Swapping residues in an antibody against a Thauera DUF6858 protein

The antibody Fv studied here covers a mixed surface of a DUF6858 family protein from Thauera sp.: a greasy stretch of proline and methionine, a pair of arginines, one face of a helix and the N-terminal strand. Every structure and outcome below comes from prediction, with no binding measured.

Target sequence: MQSKLLADKYPIHVLELAKNETEYAHLDDLLKAIEARAAADPTVRLIATFDHLSHTRQIGGEIRPDILAAKNLIFCFGVKLLDPAMMAVRPRSIGFAELPDRFVVSFLEAPMPEANRKMIEWVSALRKAA

Starting design: VH: QVQLQQSGPGLVKPSGTLSLTCAVSGASILDDVFWSWVRQSPGRGLEWIGGINSDGTTEYSPSLKSRVTMSVDQPKNQFSLHLTSVTAADTAVYYCARFRSRIMYWGQGTLVTVSS VL: DIQLTQSPSSLSVSVGDRVTITCRASQAISSLLAWYQQKPGKAPKLLLYAADRLHSGVPSRFSGSGSGTDFTLTISSLQPEDFATYYCQHSWSGIFFGGGTKVEIK

Predicted structure:
Amino acid sequence: MQSKLLADKYPIHVLELAKNETEYAHLDDLLKAIEARAAADPTVRLIATFDHLSHTRQIGGEIRPDILAAKNLIFCFGVKLLDPAMMAVRPRSIGFAELPDRFVVSFLEAPMPEANRKMIEWVSALRKAA
Amino acid sequence: QVQLQQSGPGLVKPSGTLSLTCAVSGASILDDVFWSWVRQSPGRGLEWIGGINSDGTTEYSPSLKSRVTMSVDQPKNQFSLHLTSVTAADTAVYYCARFRSRIMYWGQGTLVTVSS
Amino acid sequence: DIQLTQSPSSLSVSVGDRVTITCRASQAISSLLAWYQQKPGKAPKLLLYAADRLHSGVPSRFSGSGSGTDFTLTISSLQPEDFATYYCQHSWSGIFFGGGTKVEIK
């Protein structure tokens, strides 16, 4: 998994996963696997899945032709809400994109080390054991 | 430009409470960052104590968590460290720091001595 | 806790030498490792992050490598201003620092 700056500005973690490097055949299988890991953590609240590709089509937006599917899993780590302005940075999301030959799984880095560790562990587990 | 200005007493009696405050200028305490404390003892290396984000969520070093609390004072744009039941082993230079995107920006450091 | 062990604890070297410092994590931490330089009486300064990414304004003689458990900081040709103590730091689970490596003039 790589750390990088999206648009030279936003720190993200990215896994590019060839379809032969994972046991999962479809984007929804990857998403369900992460969902199950998040559900097992009592400090995590699952919220929703968002189909970004269907959304972009419905509004007539431009889509790169090789993006076959795009979804977000939406969830939250927070167990406290002590500042109303925190709603600007919650909830969190892991994004999933399917290409002909691979998947791209990515998320924005959280400031809390434990939150980043959890998301990195969940996403890294999508790759087959050697 | 972000600046971190530390304040607090440089001398604390054994069994007392070490209390330090870090004033933030050039940025908001409400930024999506991890406001951190690190210490360095004279004969030792660096030790992370813990951190707090703007909503009061904390993560503390496992070795210190039973004695540590941290808080954010939004009106004053400050965050604070409290370490209870101090001993001579807690004598160190204490740094506040801004941790974001794996980058730590450090304050100037404050020597705190635990002595009778 | 994931411990970081730095080697060596100190080095006695000359200007122009190639310096190599190692940092070993007790468990895999991906590439979530940073290197800091500290001079006496000063706060540490960031050199590298994400194991091999050079921080803005840091001279290119500094480089980093590694992922997982074994990491290396290299100074290709030591300069007089490089005599300092160097720390590795991970942000995998909490934030932890290595014990430091003091680079001294021979």
């Amino acid at each position: 998994m790589q750390s990088k700056l999206l648009a030279d500005k936003y720190p993200i973690h990215v896994l590019e996963l060839a379809k032969n490097e994972t046991e999962y055949a479809h984007l929804d299988d990857l998403l369900k696997a992460i969902e199950a890991r998040a559900a097992a953590d009592p400090t995590v609240r699952l919220i929703a899945t968002f189909d970004h590709l269907s959304h972009t089509r419905q509004i007539g937006g431009e889509i790169r032709p090789d993006i076959l599917a795009a979804k977000n899993l939406i969830f939250c780590f927070g167990v406290k809400l002590l500042d109303p302005a925190m709603m600007a940075v919650r909830p969190r999301s892991i994004g999933f994109a399917e290409l002909p030959d691979r998947f791209v799984v990515s998320f924005l880095e959280a400031p809390m080390p434990e939150a980043n560790r959890k998301m990195i562990e969940w996403v890294s587990a999508l790759r087959k054991a050697a | 430009q972000v600046q971190l200005q530390q304040s607090g007493p440089g001398l604390v009696k054994p069994s007392g409470t070490l209390s330090l405050t870090c004033a933030v200028s050039g940025a908001s305490i409400l930024d999506d960052v991890f406001w951190s404390w690190v210490r360095q003892s004279p004969g030792r290396g660096l030790e992370w104590i813990g951190g707090i984000n703007s909503d009061g969520t904390t993560e503390y070093s496992p070795s210190l968590k039973s004695r540590v609390t941290m808080s954010v004072d939004q009106p004053k744009n400050q965050f604070s460290l409290h370490l209870t039941s101090v001993t001579a082993a807690d004598t160190a230079v204490y740094y506040c720091a801004r941790f974001r995107s794996r980058i730590m920006y450090w304050g100037q450091g404050t020597l705190v001595t635990v002595s009778s | 806790d994931i411990q970081l062990t730095q080697s060596p604890s100190s080095l006695s070297v000359s200007v122009g030498d190639r310096v190599t410092i190692t940092c070993r994590a007790s468990q895999a931490i991906s590439s979530l490792l940073a290197w800091y330089q500290q001079k006496p009486g000063k706060a540490p300064k960031l050199l590298l992050y994400a194991a091999d990414r050079l921080h803005s304004g840091v001279p290119s003689r500094f480089s980093g490598s590694g992922s997982g458990t074994d990491f290396t900081l290299t100074i290709s040709s030591l300069q007089p201003e490089d005599f300092a103590t160097y720390y590795c730091q991970h942000s995998w689970s909490g934030i932890f620092f290595g014990g430091g490596t003091k680079v001294e003039i021979k």

Numbering runs sequentially along each chain. Antibody residues are marked heavy or light, and unmarked residues are the target's. At the start, heavy F34 lies against P111, M112 and P113, heavy D32 and heavy D55 pair with R92 and R90 respectively, and light W92 rests on the helix at R117, I120 and E121.

Round 1. Heavy T57 grazes R90 and M112, heavy S101 touches P11, and light S31 brushes S3. What follows from heavy T57→D + heavy S101→P + light S31→D? Result: the modelled interface improves, making this the best design so far. Light D31 hydrogen-bonds to the side chain and backbone of S3, heavy P101 meets E109, and heavy F99 reaches P113. The new bonds may help, though no swap is tested alone.

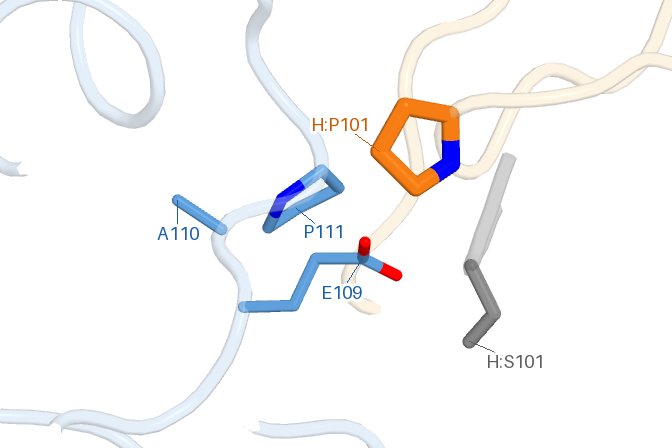
Heavy S101→P near E109, A110 and P111, with the old binder laid onto the new pose (old side chain gray, new orange, target blue). The close-ups each come from a single predicted structure, whose polar contacts are dashed; the discussion ignores those that don't recur across predictions.

Round 2. Heavy R100 skims P111, light S30 bonds to the M1 backbone, and light D31 holds S3. How does heavy R100→W + light S30→L + light D31→Y fare? Result: the modelled interface deteriorates, and the swaps are dropped. No reliable pose emerges, so lost hydrogen bonding is only a possible cause.

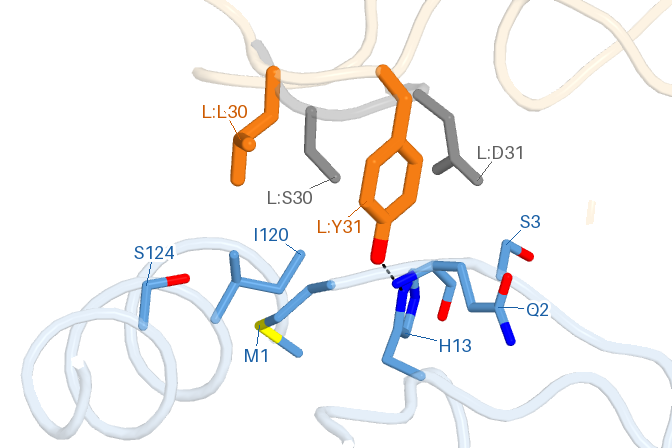
Light D31→Y and light S30→L beside M1, Q2 and S3.

Round 3. Heavy D32 and heavy D55 form salt bridges to the arginines, while heavy R100 and light G94 hardly reach the target. What about heavy D32→Y + heavy D55→E + heavy R100→L + light G94→I? Result: a large deterioration in the model leaves round 1's design in place. The antibody cannot be placed with confidence, perhaps because both arginine partners change at once.

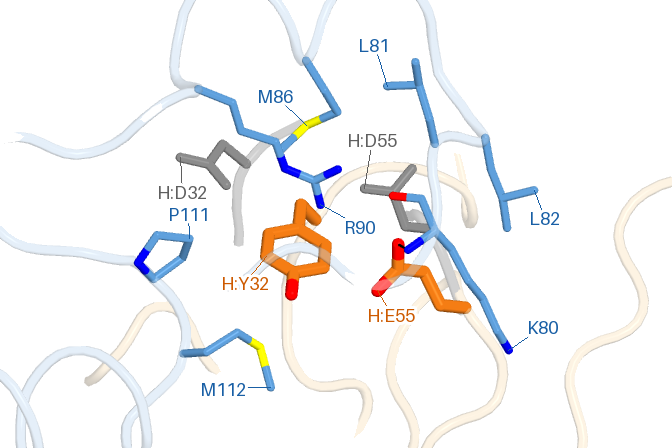
Heavy D55→E and heavy D32→Y near M86, R90 and P111.

Round 4. Heavy N53 rests on M112, with light Y49 just touching L5 and light S91 just touching P113. What does heavy N53→K + light Y49→R + light S91→T do? Result: nothing is kept, as the modelled interface deteriorates. Heavy K53 still meets M112 but brings positive charge near R90. That repulsion may outweigh a new salt bridge from heavy D57 to R90.

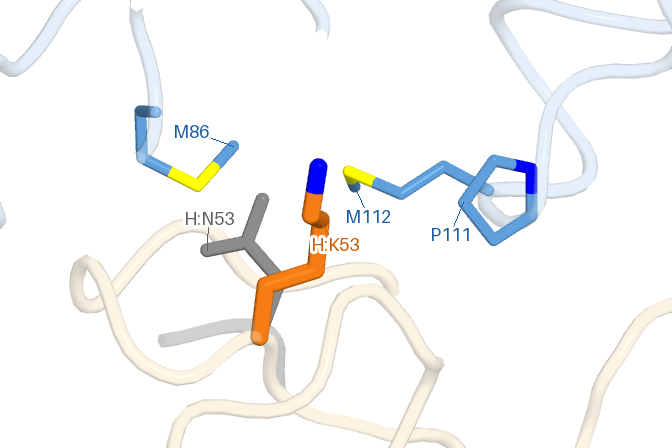
Heavy N53→K among M86, P111 and M112.

Round 5. Heavy L30 leans on D83, and heavy R102 forms a salt bridge with E109. Where does heavy L30→F + heavy R102→S lead? Result: the modelled interface improves, and both swaps carry forward. Heavy F30 still meets D83, heavy S102 hydrogen-bonds to E109, and heavy P101 gains N116. The smaller serine may let CDR-H3 settle closer.

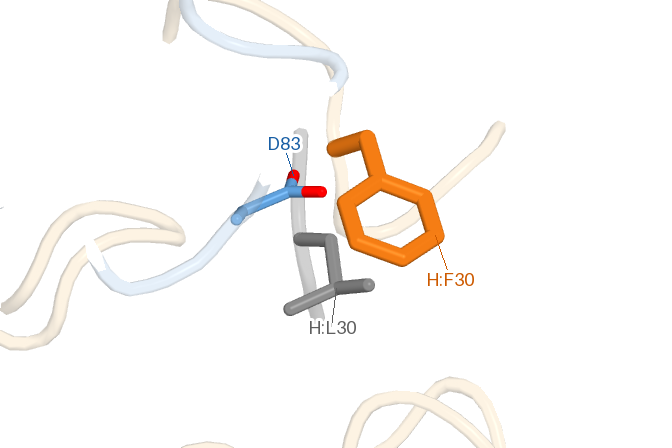
Heavy L30→F beside D83.

Round 6. Heavy R100 touches P11, heavy P101 spans E109 to P111 plus N116, heavy S102 bonds to E109, and light W92 covers the helix. What comes of heavy R100→I + heavy P101→E + heavy S102→A + light W92→F? Result: the modelled interface deteriorates sharply, and the set is discarded. Light F92 keeps the helix contacts, but heavy I100 has no steady partner and heavy E101 meets only P11, suggesting a poorer CDR-H3 fit.

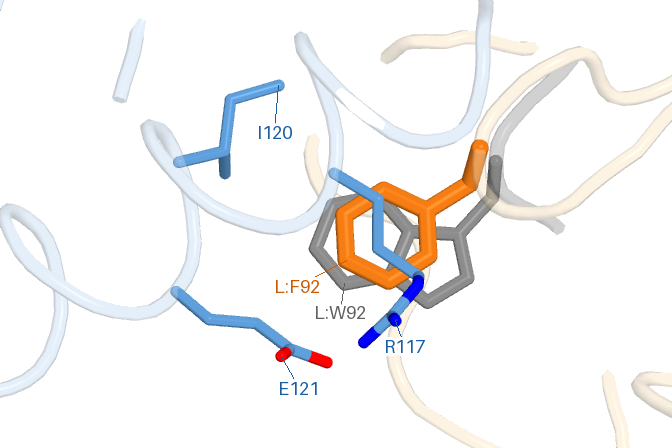
Light W92→F against R117, I120 and E121.

Round 7. Heavy D32 pairs with R92, heavy F99 meets P113, light D31 bonds to S3, and light S93 grazes R117. How does the model respond to heavy D32→G + heavy F99→W + light D31→Y + light S93→D? Result: its interface deteriorates greatly, so round 5's design stays. Removing two bonded aspartates could be responsible, but there is no dependable pose to inspect.

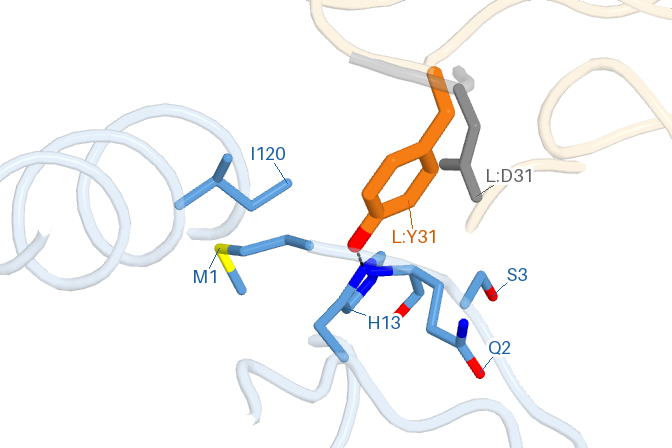
Light D31→Y near M1, S3 and H13.

Round 8. Light D31 hydrogen-bonds to S3, and framework residue light Y49 brushes L5. What happens with light D31→M + light Y49→F? Result: the modelled interface holds about level, and neither swap is adopted. Light M31 lies against M1, S3 and H13, and light F49 against L5. Added packing plausibly offsets the lost polar bonds.

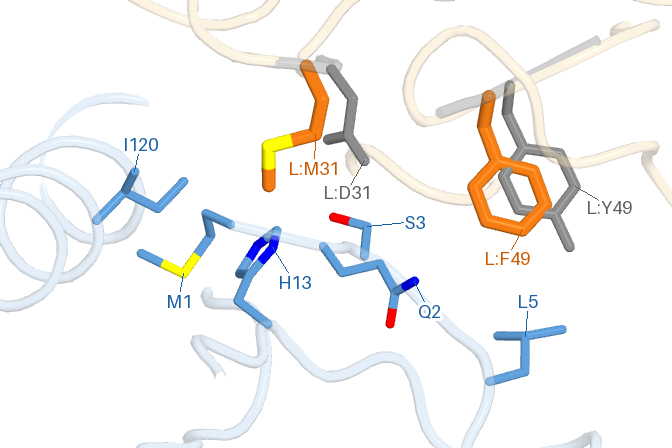
Light D31→M and light Y49→F near M1, S3, L5 and H13.

Round 9. Heavy D55 engages D83, M86 and R90, the heavy G56 backbone bonds to K80, and heavy F99 touches P113. What is the effect of heavy D55→F + heavy G56→D + heavy F99→P? Result: a steep deterioration of the modelled interface rules these out. The pose is uncertain; losing an acid and a flexible glycine may disturb CDR-H2.

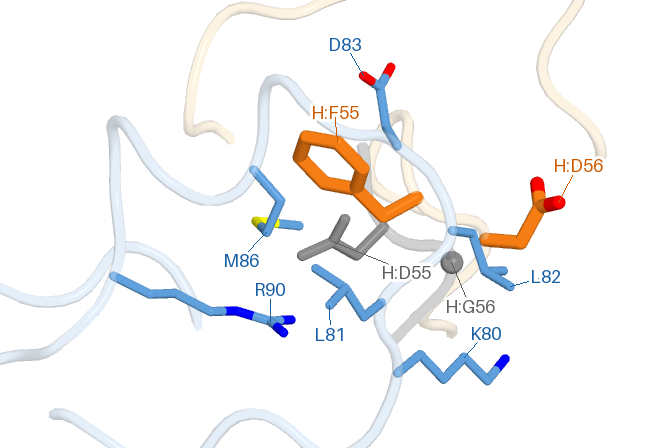
Heavy D55→F and heavy G56→D near K80, D83, M86 and R90.

Round 10. Heavy D32 sits against V89 and P111 while pairing with R92, and heavy T58 skims M112. How about heavy D32→L + heavy T58→R? Result: the modelled interface deteriorates severely, and both are dropped. No trustworthy pose appears. Leucine is close to aspartate in size, hinting that charge matters here, although the added arginine could also contribute.

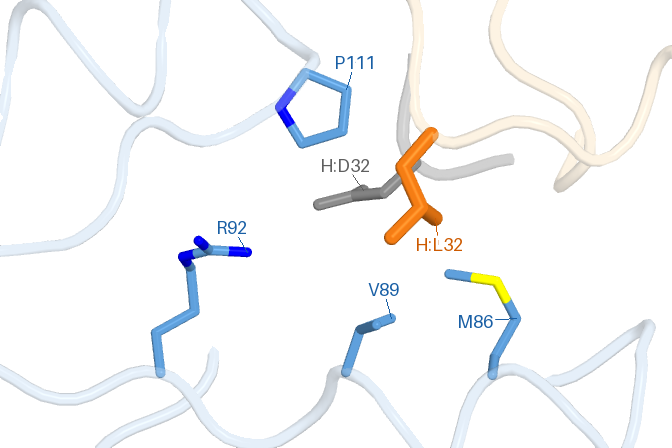
Heavy D32→L beside V89, R92 and P111.

Round 11. Heavy P101 lies along E109 to P111 and N116, light Y49 grazes L5, and light R53 bonds to the S3 backbone. What does heavy P101→V + light Y49→R + light R53→S bring? Result: round 5's design remains, since the modelled interface deteriorates. Light R49 gains a salt bridge to E109, but heavy V101 meets only P11 and E109, light S53 disengages, and CDR-H2 loses contacts with M86, R90 and M112. The losses apparently outweigh the gain.

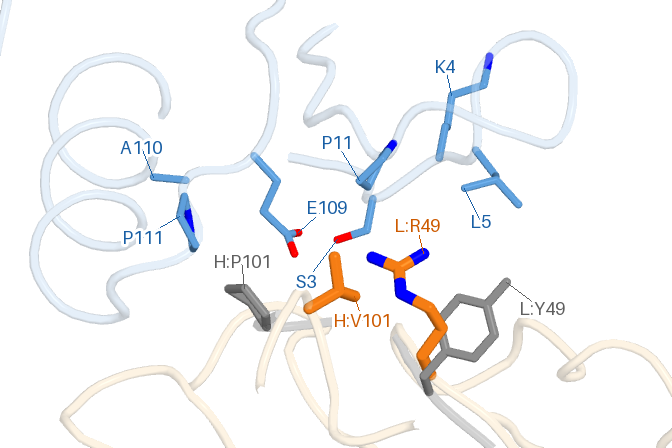
Heavy P101→V and light Y49→R near L5, P11 and E109.

Round 12. Heavy F30 touches D83, heavy F34 covers P111 to P113, and heavy E59 sits near the like-charged E114. How does heavy F30→L + heavy F34→L + heavy E59→Q turn out? Result: the modelled interface improves, giving a new best design so far. Heavy Q59 lies along M112 to E114 and bonds to the E114 backbone, heavy L34 keeps the ring's partners, and heavy L30 only grazes D83. Relief of charge repulsion is a likely contributor.

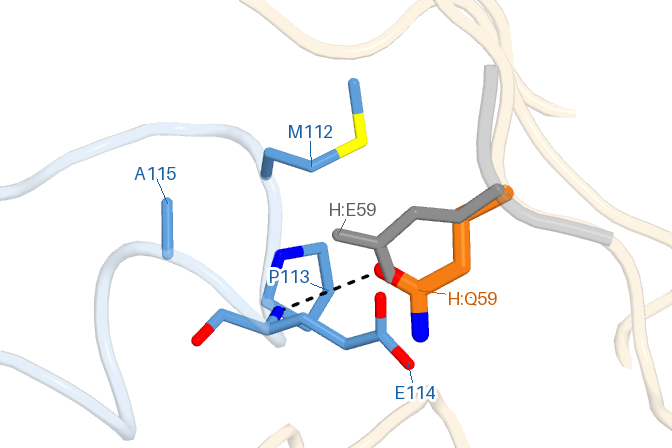
Heavy E59→Q beside M112, P113 and E114.

Round 13. Heavy N53 meets M112, heavy S54 brushes M86, light I29 has no steady partner, and light S93 skims P113, E114 and R117. What follows heavy N53→L + heavy S54→G + light I29→V + light S93→G? Result: all are kept, as the modelled interface improves greatly. Heavy L53 covers both P111 and M112, a nonpolar patch that should suit leucine. The other swapped residues gain no contacts, but might help their loops settle.

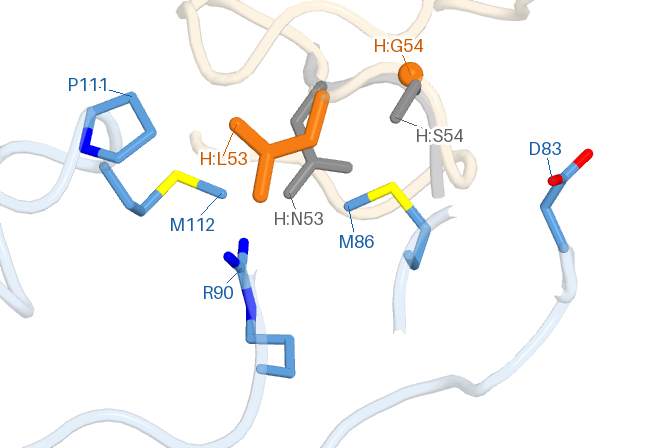
Heavy N53→L and heavy S54→G near M86, P111 and M112.

Round 14. Heavy D32 now pairs with both R90 and R92, heavy L53 covers P111 and M112, and heavy R100 engages P11, E109 and P111. What about heavy D32→V + heavy L53→F + heavy R100→N? Result: the modelled interface deteriorates drastically, and round 13's design stays. No pose is convincing, possibly because valine cannot pair with the arginines.

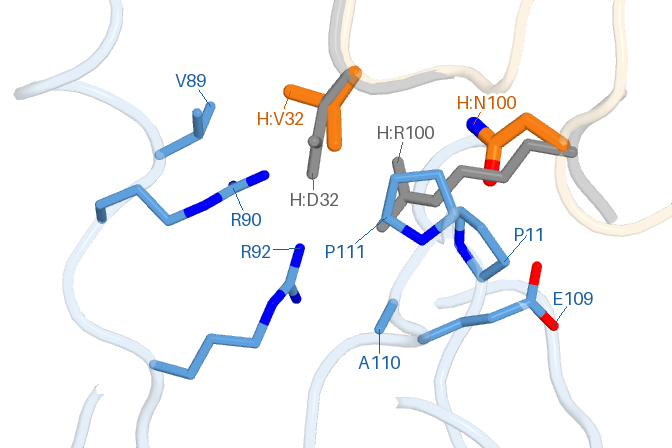
Heavy D32→V and heavy R100→N, laid onto the earlier design's pose, near R90, R92 and E109.

Round 15. Heavy L53 and heavy D57 both touch M112, and heavy D55 rests on M86. Where does heavy L53→A + heavy D55→L + heavy D57→S take the design? Result: the set is dropped because the modelled interface deteriorates. Heavy L55 meets D83, A85 and M86, but the smaller residues scarcely reach M112, and heavy D32 loses V89 and R92. Those losses probably dominate.

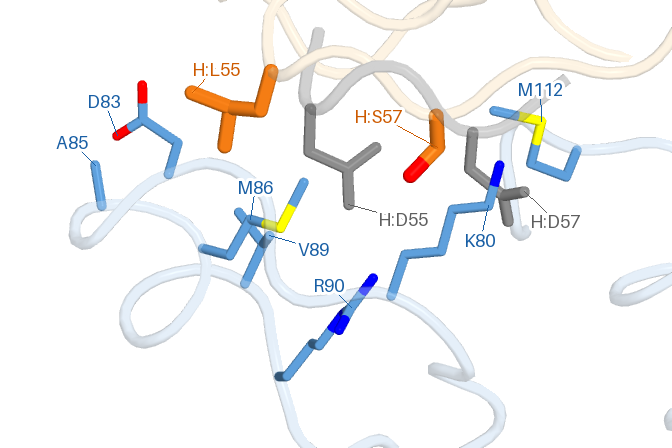
Heavy D55→L and heavy D57→S near D83, M86 and M112.

Round 16. Heavy L53 lies on P111 and M112, heavy D55 on M86, and light D31 on S3. What comes of heavy L53→I + heavy D55→R + light D31→E? Result: a large deterioration in the model means none carries forward. Heavy I53 keeps its partners and heavy R55 pairs with D83, yet light E31 loses the S3 bonds and heavy D32 parts from R92. The new salt bridge seems a poor trade.

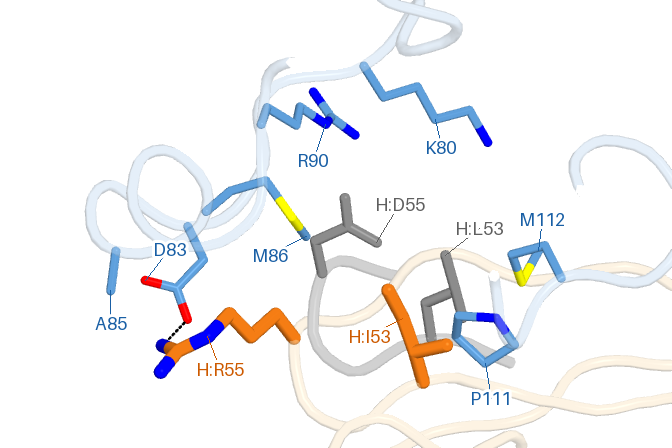
Heavy D55→R and heavy L53→I near D83, M86, P111 and M112.

Round 17. Heavy D32 bridges both arginines, heavy D57 touches M112, heavy Q59 bonds to the E114 backbone, and light G93 grazes the helix. How does heavy D32→E + heavy D57→T + heavy Q59→E + light G93→S fare? Result: the modelled interface deteriorates sharply, and the swaps are discarded. Heavy E32 keeps R92 but loses R90, heavy T57 leaves M112, and heavy E59 loses the backbone bond. Several small misfits may add up.

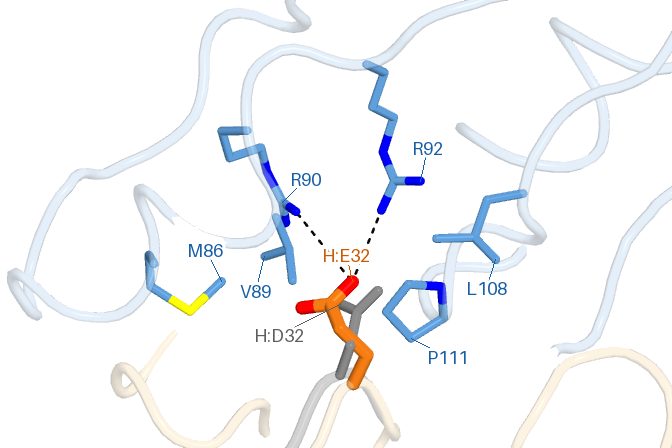
Heavy D32→E beside V89, R90, R92 and P111.

The best design overall is that of round 13, built on rounds 1, 5 and 12. Its interface is confidently predicted and greatly improved over the start.

Final design: VH: QVQLQQSGPGLVKPSGTLSLTCAVSGASILDDVLWSWVRQSPGRGLEWIGGILGDGDTQYSPSLKSRVTMSVDQPKNQFSLHLTSVTAADTAVYYCARFRPSIMYWGQGTLVTVSS VL: DIQLTQSPSSLSVSVGDRVTITCRASQAVSDLLAWYQQKPGKAPKLLLYAADRLHSGVPSRFSGSGSGTDFTLTISSLQPEDFATYYCQHSWGGIFFGGGTKVEIK

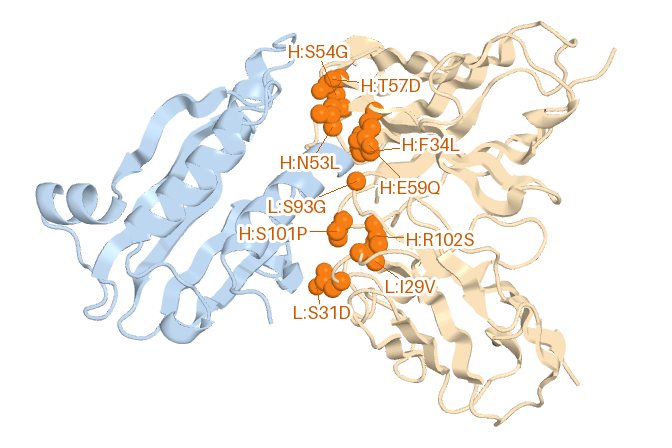
The final complex, target pale blue and binder pale orange, with side chains that differ from the start as orange spheres.

The predictions favor a short acid at heavy 32, facing R90 and R92. Every set replacing that aspartate fares far worse, though it never changes alone. Over P111 to P113 they favor nonpolar side chains, with leucines at heavy 34 and heavy 53 and isoleucine at light 95. Beside E114, they favor a neutral hydrogen-bonding glutamine at heavy 59.

Around that core, the favored design keeps heavy D55 on M86, heavy D57 on M112, heavy R100 against P11 and E109, and aromatic light W92 on the helix. Light D31 bonds to S3, although methionine does about as well there alongside light F49. The predictions argue against positive charge at heavy 53 or heavy 55, an acid at heavy 59, tyrosine at light 31, and replacing heavy D55, heavy R100 or heavy P101. Because the swaps come in groups, each preference remains an inference.